The target was the molybdopterin synthase sulfur carrier subunit from a Chthoniobacterales bacterium.

Its sequence: MKVQLFSQLKEIVGASELTLDLPEGTPVAQLLARLYRDFPALAQWDRNLLVGVGVDFVGRDHLLRTDDQIAIMPPVQGG

The starting antibody Fv, numbered sequentially along each chain: VH: QVQLQESGPGLVEPSGTLSLTCAVSGGSISRYNYWTWVRQTPGTGLEWIGEINSGGSTNYNPSLKSRVTISVDKSKNQFSLKLSSVIAADTAAYYCARYDSRTASFDYWGQGTLVTVSS VL: DIQMTQSPSSLSASVGDRVSITCRASQNIYFGPNWYQQKPGKAPKLLINAANNLQSGVPSRVSGSGSGTDFTLTISSLQSEDFATYYCQQAYYDTLTFGQGTKVEIK

Predicted starting complex, target first:
């Protein structure tokens, strides 16, 4: 799965994109747990991380597909 | 559009369990938001109790963590609070609220319900 | 836990007055506090998120400013509907915390 990282999250990860070997149907919560294991500084952002799939923000129980356009974003300022 | 409404008993005996439900309408509880309980007293002001996301992950105020359970029922579009072993200091107005992770703020609140702990 | 300290605890003012309420965080809260207005018997209402972002439907006389640990809510010309209690609240750290409130009363 390809995961795009935005804003200050790129500095934490050291990249704008990651490729993760996660199976079809992985919940967003499990994707995030893998990221927090690899990048512990992301864990402090947990409540404030938004996960986008295509043009939609999704919940932690959302099941991912291997071809999803996945984005992880911090809070949006200014409305 | 989103509306939240608390329900549950307004009176709880000492050592009992405070149990409240928040019904969500005009929006799905399965979204990216956190669903939150906050309480208020004249003496302590606003106090965050804890939160739950649609995946069932919870965060609790450390001062209450040993007594708090927050749960979600996605099929009913509801979330709930249980606070065990209540004492007089737990007398408060209890609010449910939506935490919008996009703005990092509580954008919708229930109207609140007073819960009194008395013998 | 991060303490949010508001000043003053209360103030008396007249319609047309400029009022300012301060909120100090015990540590840097990065994207700034939220500000809520609460009237008796009602739930808090979000006015401002992230220090200075005015919510839809909130009049432009209400503004927020500050950075780091020191923040201010300002009402430039107080109206009758502005008599209420105001709370700041940080959302960066794990435990969400509110200021103790500032009651704005009619003089």
């Amino acid at each position: 799965m390809k995961v795009q990282l935005f804003s200050q999250l790129k500095e934490i990860v050291g990249a704008s994109e990651l490729t993760l070997d996660l199976p079809e149907g992985t919940p967003v919560a499990q994707l995030l747990a893998r990221l927090y294991r690899d990048f512990p500084a992301l864990a402090q952002w947990d409540r404030n991380l938004l996960v986008g799939v295509g043009v939609d923000f999704v919940g932690r129980d959302h099941l991912l597909r291997t071809d999803d356009q996945i984005a992880i974003m911090p809070p949006v300022q200014g409305g | 559009q989103v509306q939240l409404q608390e329900s549950g008993p307004g009176l709880v005996e000492p050592s009992g369990t405070l149990s409240l439900t928040c019904a969500v309408s005009g929006g799905s509880i399965s979204r990216y938001n956190y669903w939150t309980w906050v309480r208020q007293t004249p003496g302590t002001g606003l106090e965050w109790i804890g939160e739950i996301n649609s995946g069932g992950s919870t965060n609790y105020n450390p001062s209450l963590k040993s007594r708090v359970t927050i749960s979600v029922d996605k099929s009913k579009n509801q979330f709930s609070l249980k606070l065990s072993s209540v004492i007089a200091a737990d007398t408060a107005a209890y609010y449910c609220a939506r935490y919008d992770s996009r703005t990092a703020s509580f954008d919708y609140w229930g109207q609140g319900t007073l819960v009194t702990v008395s013998s | 836990d991060i303490q949010m300290t508001q000043s003053p605890s209360s103030l008396s003012a007249s319609v047309g007055d400029r009022v300012s309420i301060t909120c100090r965080a015990s540590q840097n809260i990065y994207f700034g506090p939220n500000w809520y207005q609460q009237k008796p018997g009602k739930a808090p209402k979000l006015l401002i998120n992230a220090a200075n972002n005015l919510q839809s439907g909130v009049p432009s006389r209400v503004s927020g400013s500050g950075s780091g640990t020191d923040f201010t809510l300002t009402i430039s010309s107080l109206q009758s509907e502005d008599f209420a209690t105001y709370y700041c609240q940080q959302a960066y750290y794990d435990t969400l915390t509110f200021g103790q409130g500032t009651k704005v009363e009619i003089k």

Every structure and binding change here came from a computational prediction, and none was observed at the bench.

Let's begin with heavy-chain Y32→N, E51→Y and G55→W, which together were predicted to be detrimental to binding. Y32, in CDR-H1, had rested against the target's L50 and F57, while in CDR-H2, E51 had formed a salt bridge with target R47 and G55 had grazed target R60 and D61. The mutant could not be placed reliably, but giving up both a hydrophobic contact and a charge pair was a plausible cost.

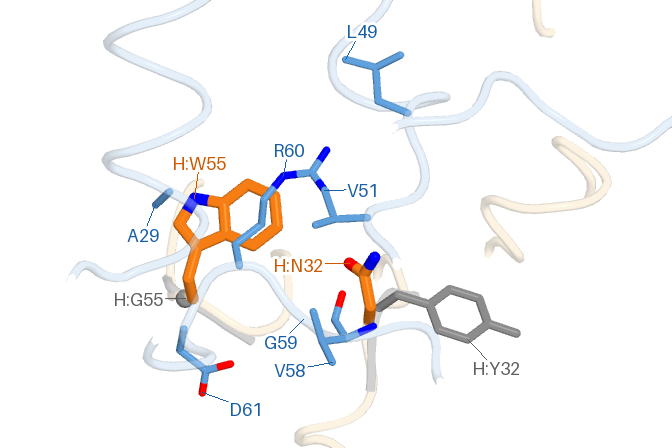
Heavy-chain Y32→N and G55→W on the earlier pose near target V58, G59, R60 and D61, with old side chains gray, new ones orange and target residues blue. Each close-up shows one of several predicted models, with close polar atoms joined by dashes; the text goes by what most predictions agree on, which may be fewer bonds.

With heavy-chain R31→K and Y34→M and light-chain L96→F, the predicted grip on the target loosened. R31 had only brushed target G59, but Y34 in CDR-H1 and L96 in CDR-L3 had both pressed against target R47. No dependable pose emerged, so we can only suspect that the fit around that arginine suffered.

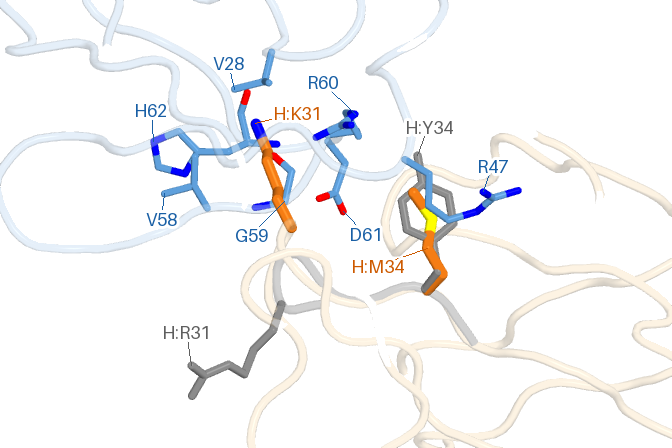
Heavy-chain R31→K and Y34→M, overlaid on the earlier pose, with target R47, G59 and R60.

Heavy-chain Y34→R with light-chain A50→T and L96→F is worth a look because it impaired predicted binding. A50, in CDR-L2, had scarcely reached target Q77. The other edits again altered the neighbors of target R47, this time putting a positive charge beside it. Repulsion was possible, though the pose was too uncertain to tell.

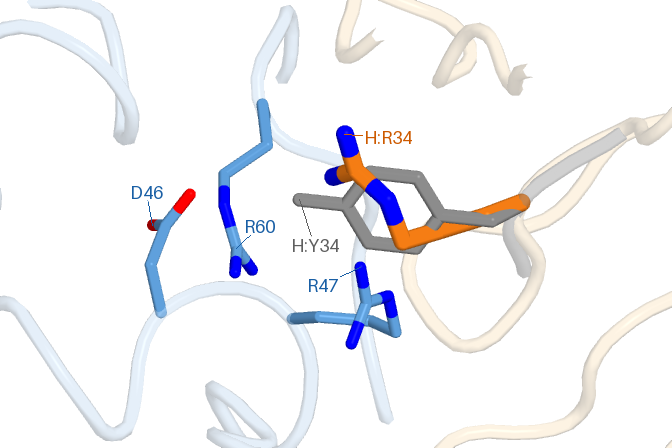
Heavy-chain Y34→R on the earlier pose, beside target D46, R47 and R60.

Where heavy-chain E51→L, G55→A and S101→T were made, modelled affinity slipped. S101, in CDR-H3, had hydrogen-bonded to the backbone of target R47 and touched L50. Threonine kept that hydroxyl, whereas leucine could not replace E51's salt bridge. That made the lost charge a suspect, with no trustworthy structure to confirm it.

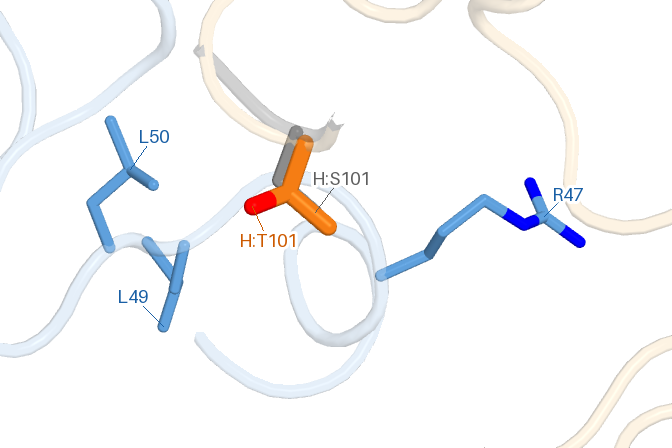
Heavy-chain S101→T, superimposed on the earlier pose, with target R47, L49 and L50.

The mutant carrying heavy-chain T103→L and light-chain N53→L came out ahead of the starting design in predicted affinity. In CDR-H3, position 103 went from grazing target V76 to having no stable contact, and in CDR-L2, position 53 lay against target G78 both before and after. Light-chain A50 gained packing on target Q77, while heavy-chain R102 lost it on target F57. These shifts did not clearly explain the gain. This became the best design so far, with both leucines carried forward.

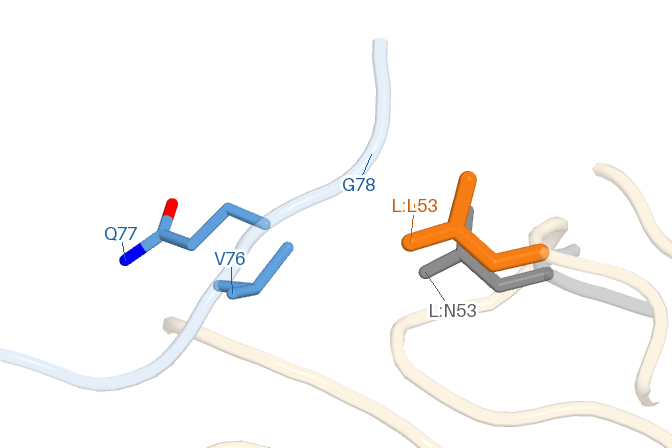
Light-chain N53→L beside target V76, Q77 and G78.

For binding, heavy-chain S54→T with light-chain F31→L was computed to be detrimental. S54, in CDR-H2, had hydrogen-bonded to target D61, which threonine hardly reached. The ring of F31, in CDR-L1, had spanned target W45, N48, P75 and Q77, and leucine kept only Q77, suggesting that this patch needed a broad, flat side chain. Heavy-chain Y32 and S101 also came away from target L50, and R102 lost a backbone hydrogen bond to target V76.

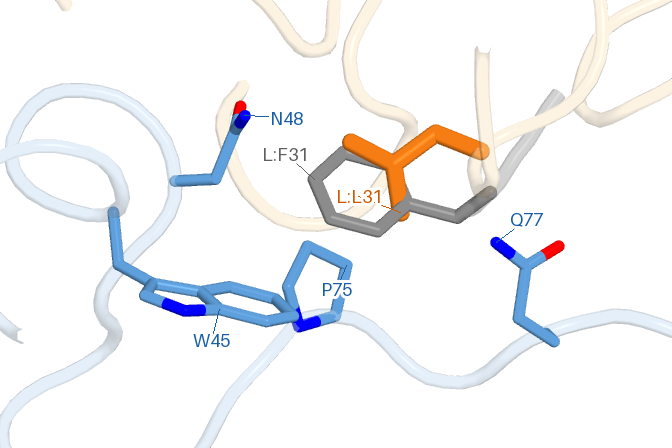
Light-chain F31→L with target W45, N48, P75 and Q77.

On combining heavy-chain A104→Q with light-chain G32→N and D94→E, the modelled grip loosened sharply against the best design so far. A104, in CDR-H3, had sat against target P75, and D94, in CDR-L3, had made a backbone hydrogen bond to target R47. G32 had no lasting contact. Glutamine may have crowded the proline, but the mutant's placement was unreliable.

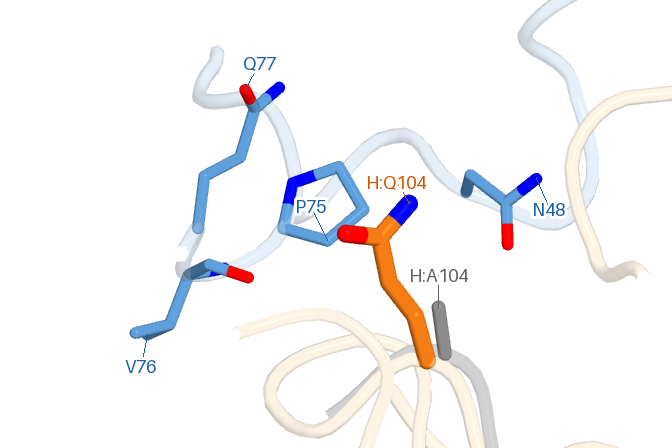
Heavy-chain A104→Q on the earlier pose, among target N48, P75, V76 and Q77.

Heavy-chain Y34→W and S101→T with light-chain G32→N deserves a look because it improved predicted binding. Y34 had packed against target R47 and hydrogen-bonded to R60. Tryptophan instead covered target D46 and R47 and bonded to R47's backbone, as suits a large ring with its own hydrogen-bond donor. T101 kept serine's hydrogen bond and, with its extra methyl, packed against target N48 and L49 as well as L50. N32 only skimmed target G78 and G79.

Elsewhere, heavy-chain S30 and S54 gained hydrogen bonds to target D61 and the R60 backbone, respectively, and R102 regained target F57. Heavy-chain A104 and light-chain A50 lost their packing, and R102 its bond to target V76. Both S101→T and G32→N had appeared in weaker mutants, so their company evidently mattered. All three edits joined the best design so far.

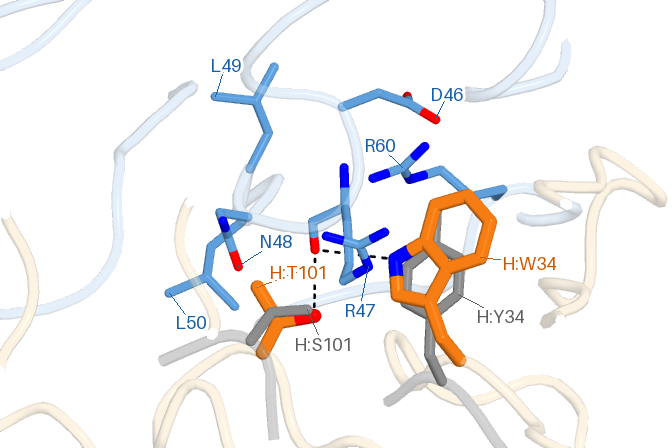
Heavy-chain S101→T and Y34→W with target D46, R47, N48, L49, L50 and R60.

Where heavy-chain Y32→M and G55→K met light-chain L96→I, predicted affinity fell steeply. Methionine removed the ring lying on target L50 and F57, lysine added bulk and positive charge near target R60, and isoleucine reshaped a contact with target R47. Without a credible pose, the causes could not be separated.

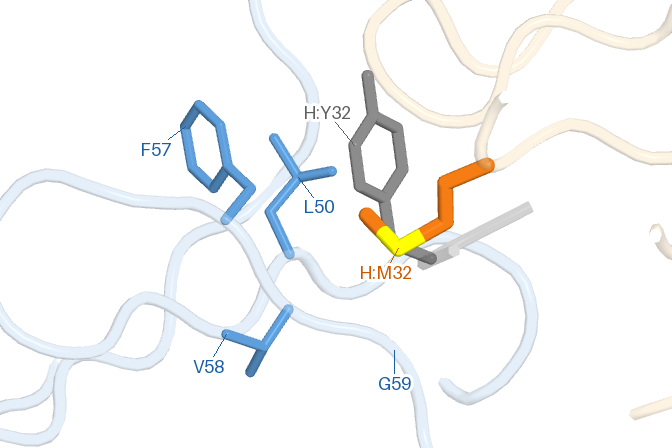
Heavy-chain Y32→M near target L50, F57, V58 and G59.

Set against the best design so far, heavy-chain R31→S, Y99→F and R102→H came out far behind in computed affinity. R31 had been peripheral, but in CDR-H3, Y99 had packed against target R47 and hydrogen-bonded to N48, and R102 had lain across target L50 and F57. The new contacts were unresolved, though phenylalanine lacks tyrosine's hydroxyl and histidine lacks arginine's reach.

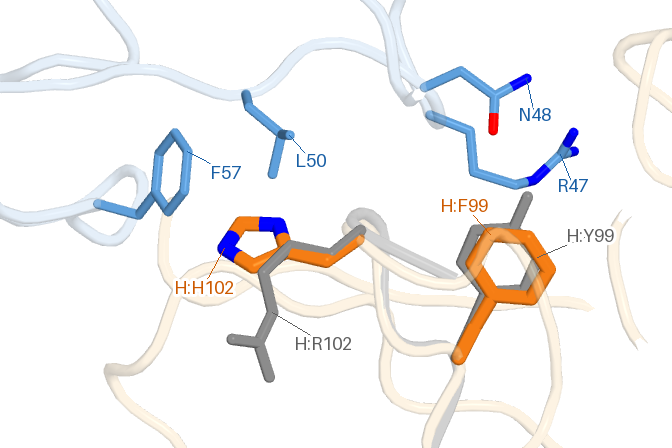
Heavy-chain R102→H and Y99→F, overlaid on the earlier pose, with target R47, N48, L50 and F57.

Heavy-chain S30→H, Y32→M and G55→P were predicted to be strongly detrimental. Histidine lost S30's hydrogen bond to target D61, while methionine still reached target L50 and F57. Proline packed against target A29, R60 and D61, which glycine had only brushed, yet neighboring heavy-chain N53 lost its packing on R60 and S54 its bond to that residue's backbone. The added packing apparently did not make up for the lost contacts.

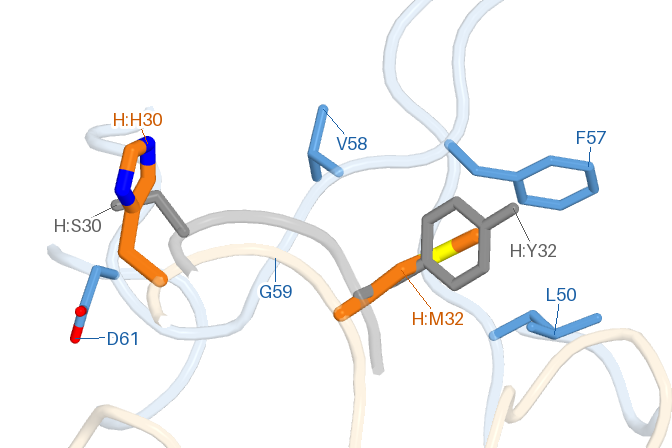
Heavy-chain Y32→M and S30→H with target L50, F57, G59 and D61.

With heavy-chain R31→S and light-chain T95→S and L96→I, the predicted grip tightened. Their own contacts hardly changed: S31 still grazed target G59, while in CDR-L3, S95 grazed target R47 and I96 packed against it. The gains lay elsewhere, as heavy-chain A104 returned to target P75 and light-chain Y30 packed against and hydrogen-bonded to target Q8. The effect may have been indirect, and R31→S and L96→I had each featured in much weaker mutants. All three edits were kept in the best design so far.

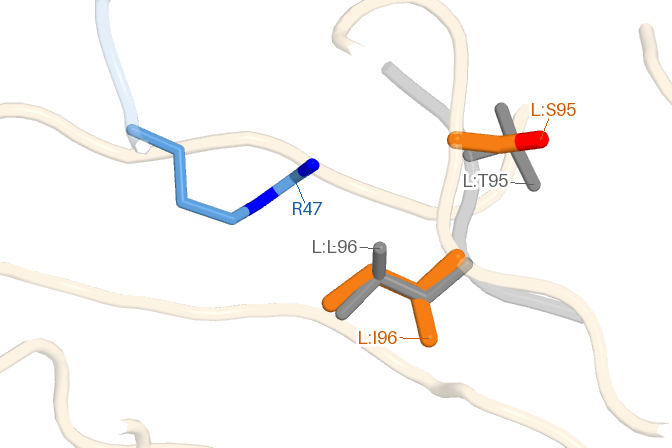
Light-chain L96→I and T95→S beside target R47.

Heavy-chain N53→D with light-chain Y93→S merits attention because it severely impaired modelled binding. N53 had leaned on target R60, and Y93 on target Q44. Aspartate might have suited the arginine, but it also brought negative charge toward target D61, and serine gave up the ring's surface. No convincing pose was available to test either idea.

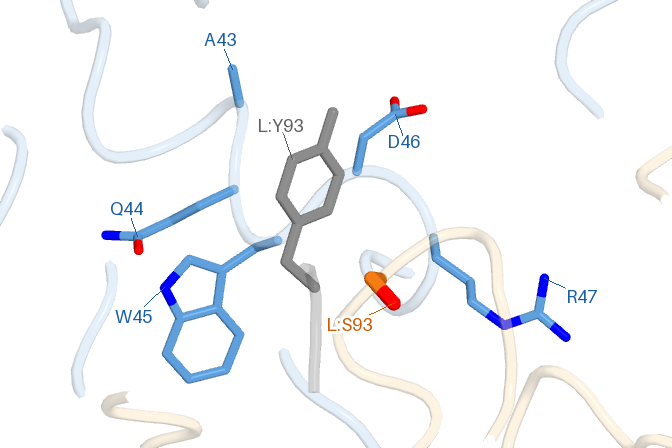
Light-chain Y93→S near target Q44, W45, D46 and R47.

Where heavy-chain E51→T and S54→P and light-chain N32→Y were made, computed affinity dropped a long way. E51 had paired with target R47, S54 had hydrogen-bonded to target D61 and the R60 backbone, and N32 by then had a backbone hydrogen bond to target Q77. The structure was uncertain, but threonine offered no charge and proline no hydrogen-bond donor.

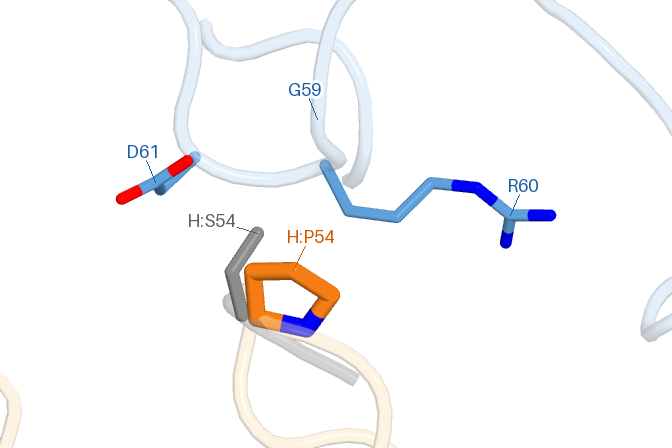
Heavy-chain S54→P on the earlier pose, beside target G59, R60 and D61.

The mutant with heavy-chain N59→R and light-chain I96→Y came out well behind the best design so far in predicted affinity. N59, in CDR-H2, had just reached target D46, and I96 had packed against target R47. Arginine could in principle have paired with D46, but no reliable pose showed it. Like both mutants with phenylalanine at light-chain 96, this one hinted that a ring fitted poorly there.

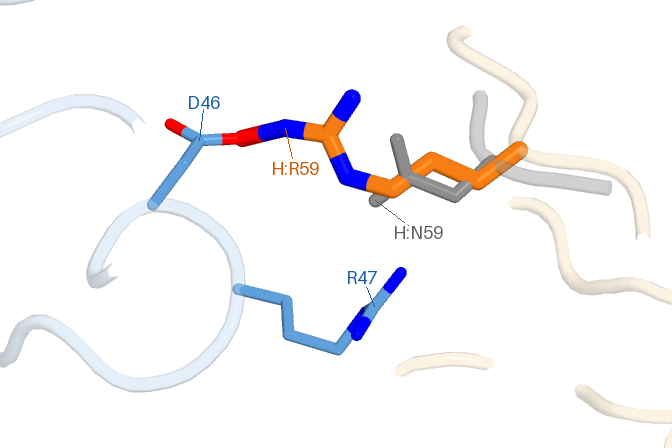
Heavy-chain N59→R near target D46 and R47.

Heavy-chain Y32→I and S57→V with light-chain F31→Y were predicted to be highly detrimental. Isoleucine kept target F57 but traded L50 for V58, and valine grazed target D46 as serine had. Tyrosine kept target N48, P75 and Q77 but lost W45, as leucine had at that position. Heavy-chain E51 also lost packing on target R47, and hydrogen bonds from heavy-chain T101 to target R47 and light-chain Y30 to target Q8 disappeared. Modest edits seemed to have unsettled the wider interface.

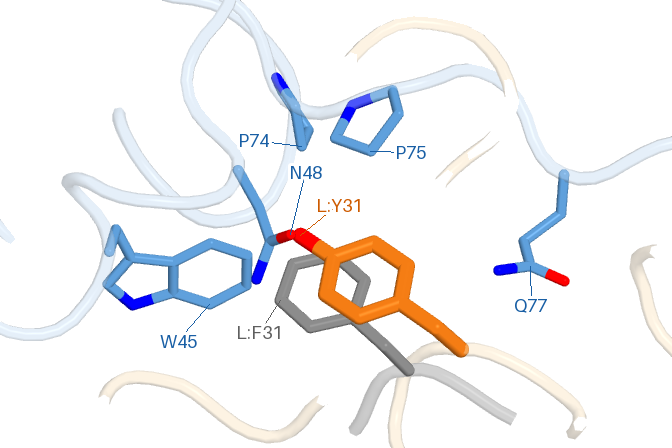
Light-chain F31→Y with target W45, N48, P74, P75 and Q77.

The best design overall therefore carried heavy-chain R31→S, Y34→W, S101→T and T103→L, and light-chain G32→N, N53→L, T95→S and L96→I. It was predicted to bind far better than the start, with moderate confidence in its interface.

Its sequence: VH: QVQLQESGPGLVEPSGTLSLTCAVSGGSISSYNWWTWVRQTPGTGLEWIGEINSGGSTNYNPSLKSRVTISVDKSKNQFSLKLSSVIAADTAAYYCARYDTRLASFDYWGQGTLVTVSS VL: DIQMTQSPSSLSASVGDRVSITCRASQNIYFNPNWYQQKPGKAPKLLINAANLLQSGVPSRVSGSGSGTDFTLTISSLQSEDFATYYCQQAYYDSITFGQGTKVEIK

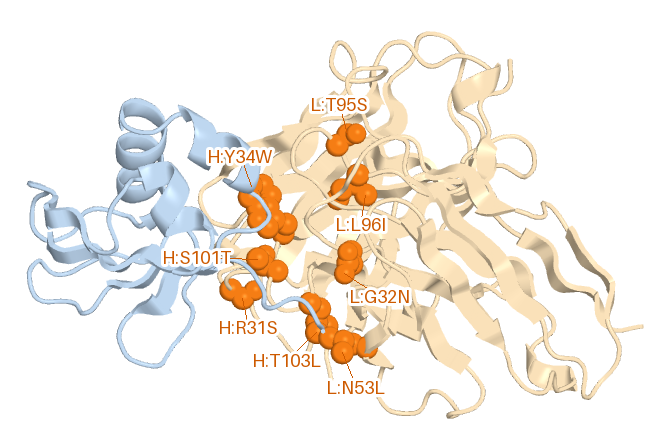
The final complex, with the target pale blue, the binder pale orange and side chains that differ from the start as orange spheres.

So what did this target want? Above all, the predictions favored enclosing its R47, with an acid at heavy-chain 51, aromatic rings at heavy-chain 34 and 99, a small hydroxyl side chain at heavy-chain 101 and an aliphatic one at light-chain 96. They favored heavy-chain Y32 and R102 across the target's L50 and F57, and light-chain F31 over its W45, N48 and P75, with light-chain Y30 reaching its Q8. Around target R60 and D61, they favored serines at heavy-chain 30 and 54, asparagine at 53 and a salt bridge from framework K74.

Every mutant that replaced heavy-chain Y32, E51, S54 or G55, replaced light-chain F31, or put a ring at light-chain 96 was predicted to bind worse. Those are the changes to avoid first, remembering that each was only ever tried alongside other edits.